Side-chain swaps in a nanobody against a Xanthomonas helix-turn-helix protein

A glutamine at the end of a helix stood out on the target, a helix-turn-helix domain-containing protein from Xanthomonas phaseoli: both CDR1 and CDR2 of the starting nanobody hydrogen-bonded to it. However plausible, the structures and binding effects described here were computed, not measured.

Target sequence: MPSRPARARPPSKARLVFAANVKNARREQDLLQKDLHERTGLSLAYLSDVERGKANISIDNADLIARALGRPLHQLLNPCQQQLQTDPP

Starting nanobody: EVQLVESGGGLVQTGDSLRLSCAASGSTYDFQYAAWFRQAPGKQRELVARVNLGGKAKYADFAKVRFTISRDTAKQTVYLQMSSLRPEDTAVYYCAVNQFFKKYWGQGTQVTVSS

Backbone model:
Amino acid sequence: MPSRPARARPPSKARLVFAANVKNARREQDLLQKDLHERTGLSLAYLSDVERGKANISIDNADLIARALGRPLHQLLNPCQQQLQTDPP
Amino acid sequence: EVQLVESGGGLVQTGDSLRLSCAASGSTYDFQYAAWFRQAPGKQRELVARVNLGGKAKYADFAKVRFTISRDTAKQTVYLQMSSLRPEDTAVYYCAVNQFFKKYWGQGTQVTVSS
Repeated sequence: MPSRPARARPPSKARLVFAANVKNARREQDLLQKDLHERTGLSLAYLSDVERGKANISIDNADLIARALGRPLHQLLNPCQQQLQTDPP
Repeated sequence: EVQLVESGGGLVQTGDSLRLSCAASGSTYDFQYAAWFRQAPGKQRELVARVNLGGKAKYADFAKVRFTISRDTAKQTVYLQMSSLRPEDTAVYYCAVNQFFKKYWGQGTQVTVSS
């Protein structure tokens, strides 16, 4: 586990955007964090940290979450709240 | 390429039950929505039911009591349990899934309910 800087760096905007988008996409689909745990293999503690912007997530782990949410990873990094509606007509 | 294969259709009598299955392949993403539609001869295709990733379902009025949609994400399979079938349920039943902004359709399975 790499050591942290002497003073904790604030999370990047990209991390905060991802955190919010993952939480929103999960809730829109009526998924619990335990459902993401089961689908991705990532621990509940880690997923909680991800959604709170406290995890410096790797691209591979972000892609696992994107696949489990049925969203392309680039969409989860998009800061625009004009998210495309996924409910089919 | 996403491919959907429906099965479980056939000829049944009024009052019977049938379980339709739809197996999805060719995608690394889970589908946010999966649905069953039906189309009787000379009529427009209509929604029967849809279900999201968390298992929340919505039903057409004619299906609310008699039909149940479900999914098994591990098998990438979607089911429609139909009970108390009636002649007016006679149609080709189509499975559909959404991947991002694209909807994929199966080829359909015929359900015929005799009186």

Numbering is sequential along each chain, not by an antibody scheme. All swaps were in the binder.

The first mutant combined N52R, F100A and F101D. N52 had hydrogen-bonded to target Q29, that glutamine, and target D30; F100 had rested on target R71 and P72, and F101 on target L84. The set was computed to be highly unfavorable. No reliable pose emerged, and no single swap could be blamed.

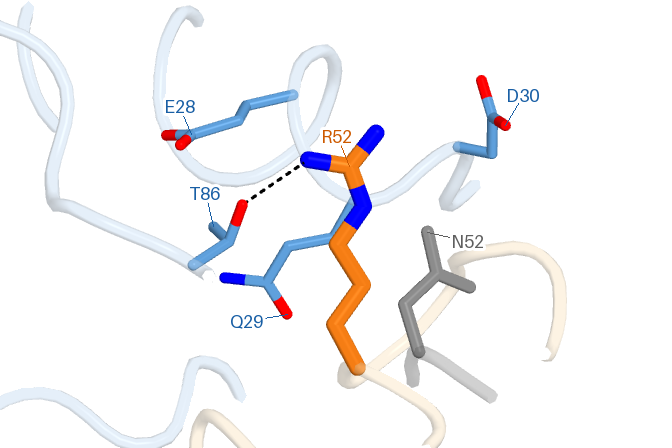
N52R near target E28, Q29, D30 and T86, with the old side chain gray, the new orange and target residues blue. These views use one predicted model apiece and draw its polar contacts as dashes; the description keeps to bonds found in a majority of the models.

T28Y, K56S and K103R replaced residues that had, respectively, grazed target R67, leaned on target D30 and brushed target P89. This mutant was predicted to stabilize the complex and became the current lead. Y28 lay against target D63 and R67 and hydrogen-bonded to both, reaching R67 through its backbone. S56 hydrogen-bonded to target D30, while R103 remained peripheral. The added surface and polar bonds probably helped, though their shares were unresolved.

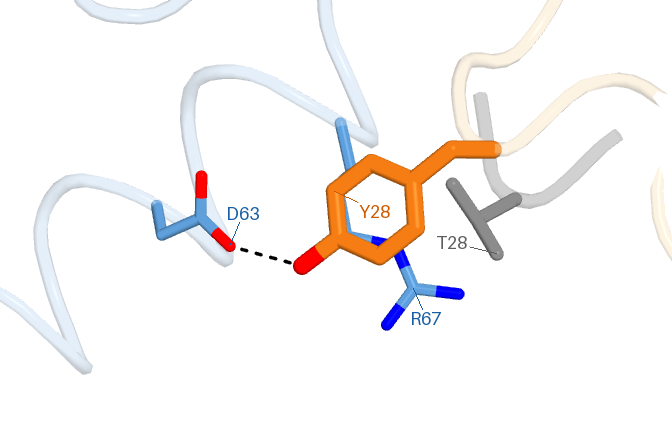
T28Y beside target D63 and R67.

Y33I changed a tyrosine that had hydrogen-bonded to target Q29 and covered target Q85 through P88. It was far inferior by the score, with no dependable placement. Isoleucine presumably lacked the reach and hydroxyl to bridge helix and loop.

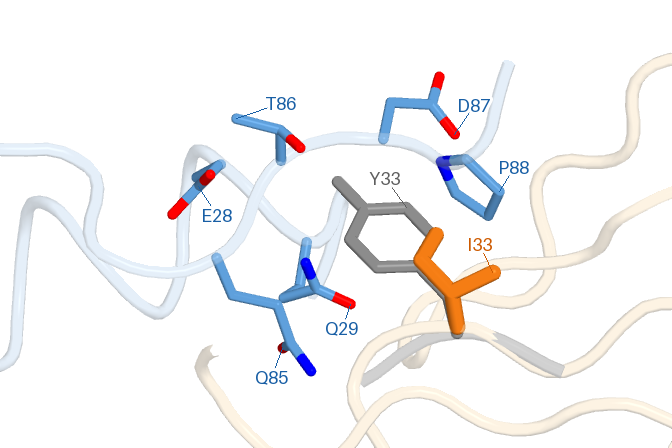
Y33I on the earlier pose, with target Q29 and Q85 through P88.

Y29W, Q32S and F101S came together. Y29 had spanned target A66, R67 and G70 through P72; Q32 had hydrogen-bonded to the backbone of target L69; F101 had touched target L84. The swaps were predicted to destabilize the complex greatly, leaving its geometry uncertain. Tryptophan may have been too bulky, or serine too short to replace glutamine.

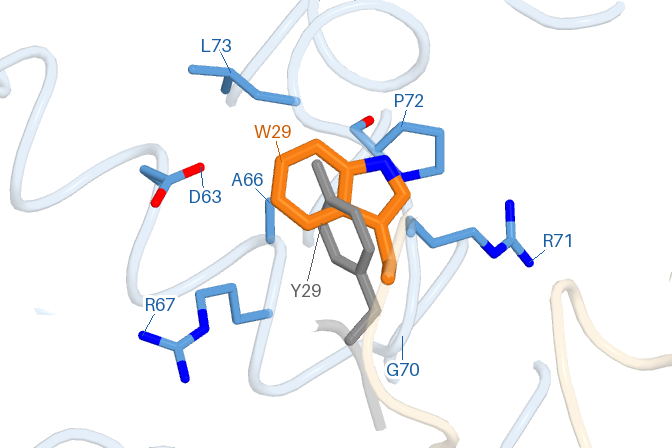
Y29W among target A66, R67, G70, R71 and P72.

Y33H and G54H altered the tyrosine linking target Q29 to the P88 loop and a glycine bonded backbone to backbone with target Q29. The pair was computed to be strongly unfavorable and yielded no trustworthy pose. Histidine might have fallen short at position 33 or crowded position 54.

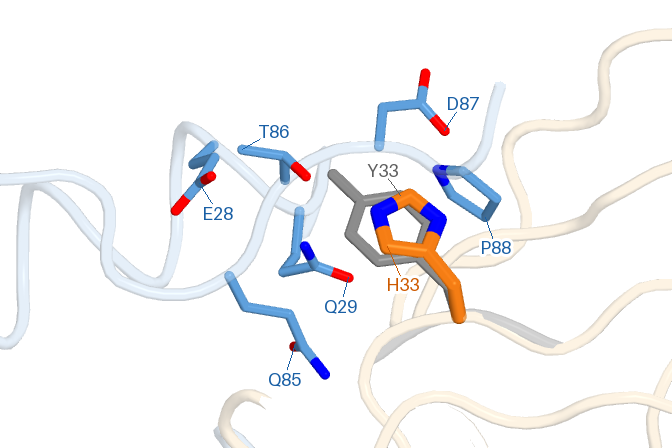
Y33H on the earlier pose, with target Q29 and Q85 through P88.

F101D, now alone, removed the ring that had met target L84. Superior by the score, this mutant became the current lead. D101 only skimmed target Q85, and binder F100 gained contact with target G70. These small shifts did not clearly explain the gain, but the result pointed to N52R or F100A as the first mutant's liability.

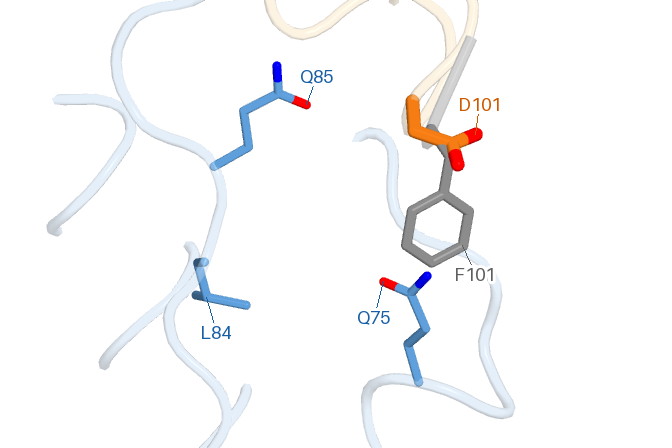
F101D near target Q75, L84 and Q85.

D30S was paired with A34M. Binder D30 had shared a backbone hydrogen bond with target R67, whereas A34 had no consistent target contact. The pair was computed to be favorable, and both swaps entered the current lead. S30 kept that bond and added another to the backbone of target R67, suggesting that a small hydroxyl suited the spot. M34 made no lasting contact.

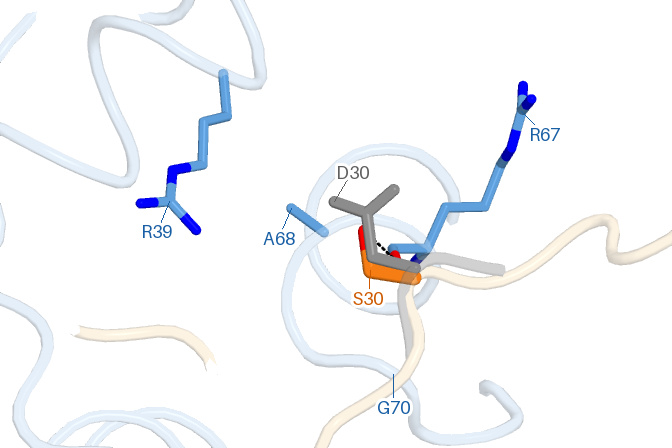
Binder D30S beside target R39, R67, A68 and G70.

R50K exchanged the cation in a salt bridge with target D87. It was about level by the score, so the current lead retained arginine. Lysine preserved the bridge and hydrogen-bonded to the backbone of target P88, but binder Y33 lost its hold on target Q29, perhaps cancelling the benefit.

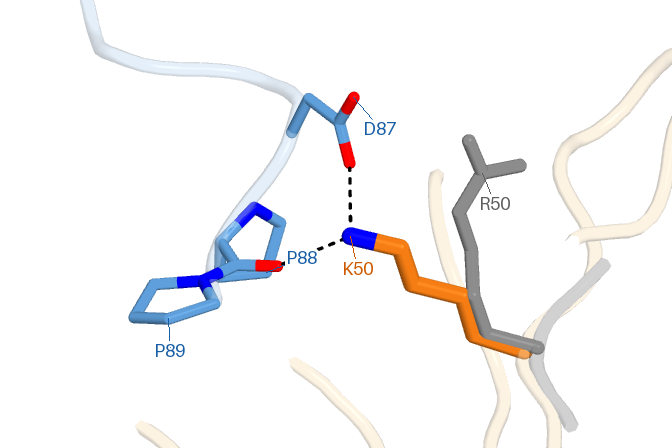
R50K with target D87, P88 and P89.

Y28D, N52L and N98V followed. Y28 had engaged target D63 and R67, N52 target Q29 and D30, and N98 target P88. The combination was predicted to destabilize the complex severely. D28 scarcely reached target R67, L52 touched target Q29 and T86 without hydrogen bonds, and V98 disengaged. Binder Q32 and S30 also lost bonds to the backbone of target L69 and R67. These losses apparently outweighed new contacts, including a bond from S30 to target A68.

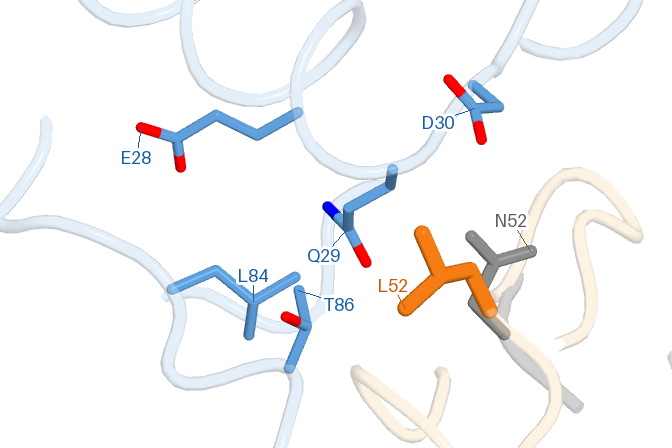
N52L near target Q29, D30 and T86.

G54L and S56M replaced the backbone partner of target Q29 and the serine bonded to target D30. The mutant was far inferior by the score and could not be placed with confidence. Leucine may have strained a turn suited to glycine, and methionine offered no hydroxyl for the aspartate.

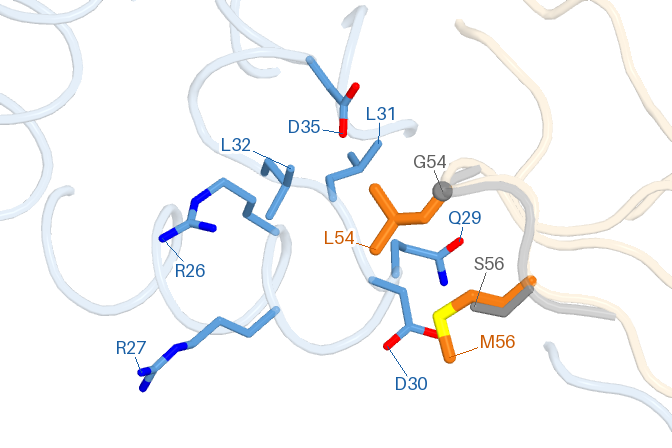
G54L and S56M on the earlier pose, with target Q29, D30 and L31.

Y28S, Y33N and F100V exchanged three rings, which had lain respectively on target D63 and R67, target Q29 and T86 through P88, and target G70 through P72. Together they were computed to be very unfavorable. S28 still hydrogen-bonded to target R67, but N33 hardly met the target and V100 kept only target P72. Lost aromatic surface was the likely cause.

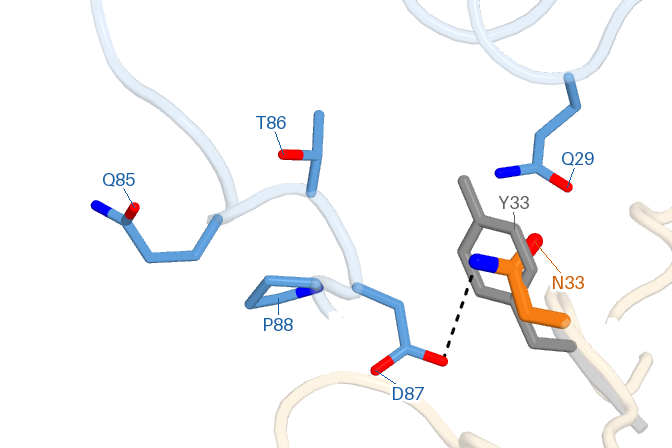
Y33N with target Q29 and Q85 through P88.

L53Y enlarged a leucine that had nestled against target Q29, L31 and L69 while its backbone bonded to target Q29 and R39. This single swap was predicted to destabilize the complex sharply, and no convincing pose remained. The leucine-lined patch probably could not accommodate a long, polar-tipped ring.

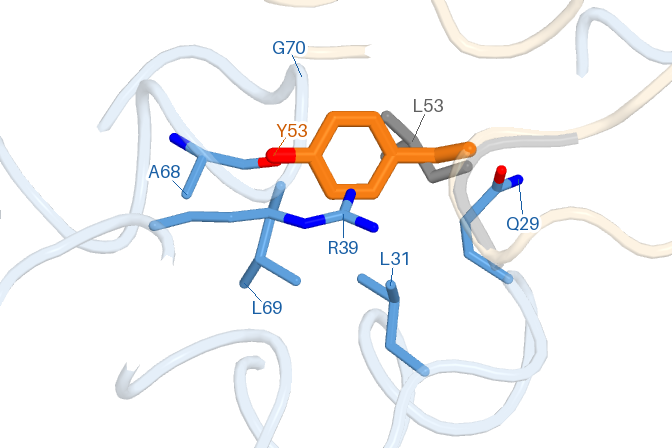
L53Y on the earlier pose, with target Q29, L31, R39 and L69.

Q32H and L53H changed two neighbors of target L69, the first bonded to its backbone and the second resting against it. By the score the mutant was greatly inferior, and its binding mode was unresolved. A polar ring at position 53 may again have fitted poorly, although Q32H could also have been responsible.

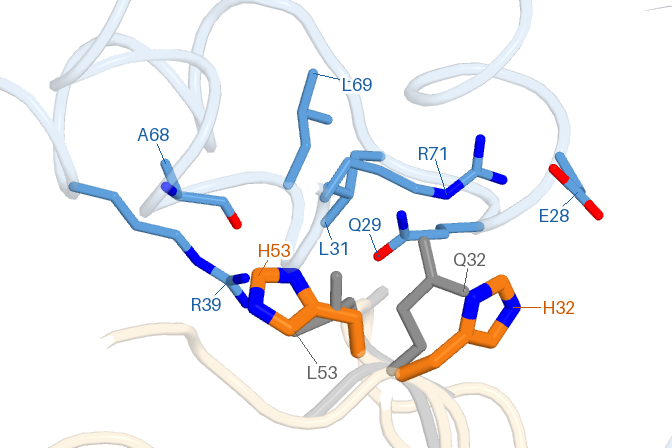
L53H and Q32H around target Q29, L31, L69 and R71.

S30D restored the starting residue where serine had bonded to the backbone of target R67 through both main chain and side chain. The reversal was computed to be unfavorable. Only the main-chain bond survived, and binder Y33 lost packing against target Q29 and D87. Because M34 stayed, this isolated a benefit of serine, plausibly its ability to donate a hydrogen bond.

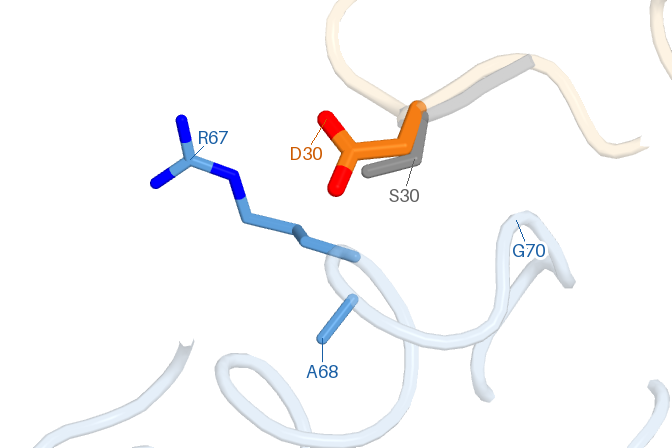
S30D beside target R67, A68 and G70.

Y33N, N52Y and R103V replaced two hydrogen-bond partners of target Q29 and an arginine that by then rested on target P88. The trio was predicted to destabilize the complex heavily and gave no credible arrangement. Disruption around target Q29 would fit the earlier mutants at positions 33 and 52.

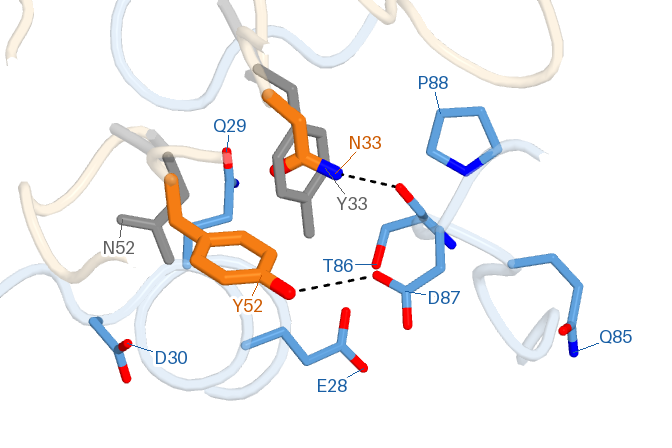
Y33N and N52Y near target Q29, D30, T86 and P88.

Y29Q and S30T altered the ring lying across target A66, R67 and G70 through P72, and the serine bonded to target R67. They were computed to be deeply unfavorable, with no secure pose. Glutamine lacked the ring's flat face, and threonine's methyl may have crowded the backbone, but neither was tested alone.

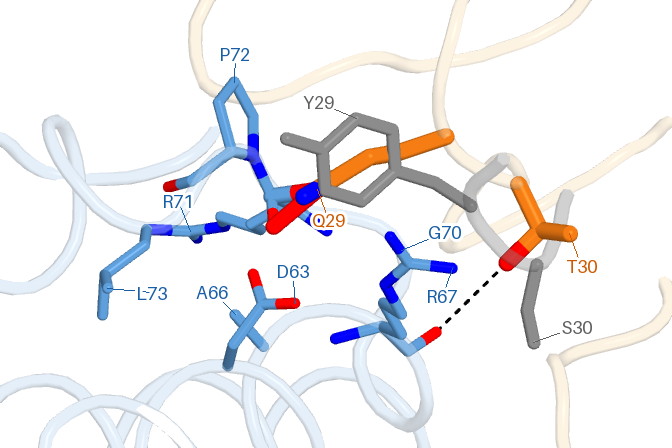
Y29Q and S30T among target A66, R67, G70, R71 and P72.

The best design overall carried T28Y, D30S, A34M, K56S, F101D and K103R. It was far superior to the start by the score, and its interface was predicted with confidence.

Final nanobody: EVQLVESGGGLVQTGDSLRLSCAASGSYYSFQYMAWFRQAPGKQRELVARVNLGGSAKYADFAKVRFTISRDTAKQTVYLQMSSLRPEDTAVYYCAVNQFDKRYWGQGTQVTVSS

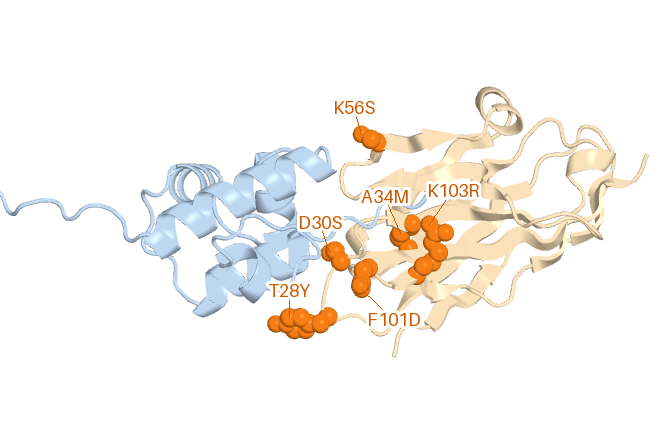
The final complex, with the target pale blue, the binder pale orange and side chains differing from the start as orange spheres.

The predictions favored a binder that surrounded target Q29 with a bridging tyrosine at position 33 and an aliphatic leucine at 53, and offered the backbone of target R67 a small hydroxyl at 30. Single swaps supported those choices, along with aspartate over phenylalanine at 101 and either arginine or lysine at 50, opposite target D87. Evidence from combined swaps alone favored tyrosines at binder positions 28 and 29, phenylalanine at 100, amides at 32 and 52, glycine at 54 and serine at 56. The changes to avoid, by these predictions, were shrinking the rings at 28, 29, 33 and 100, placing aspartate at 30, and adding bulk at 52 through 54, where CDR2 met the target's backbone.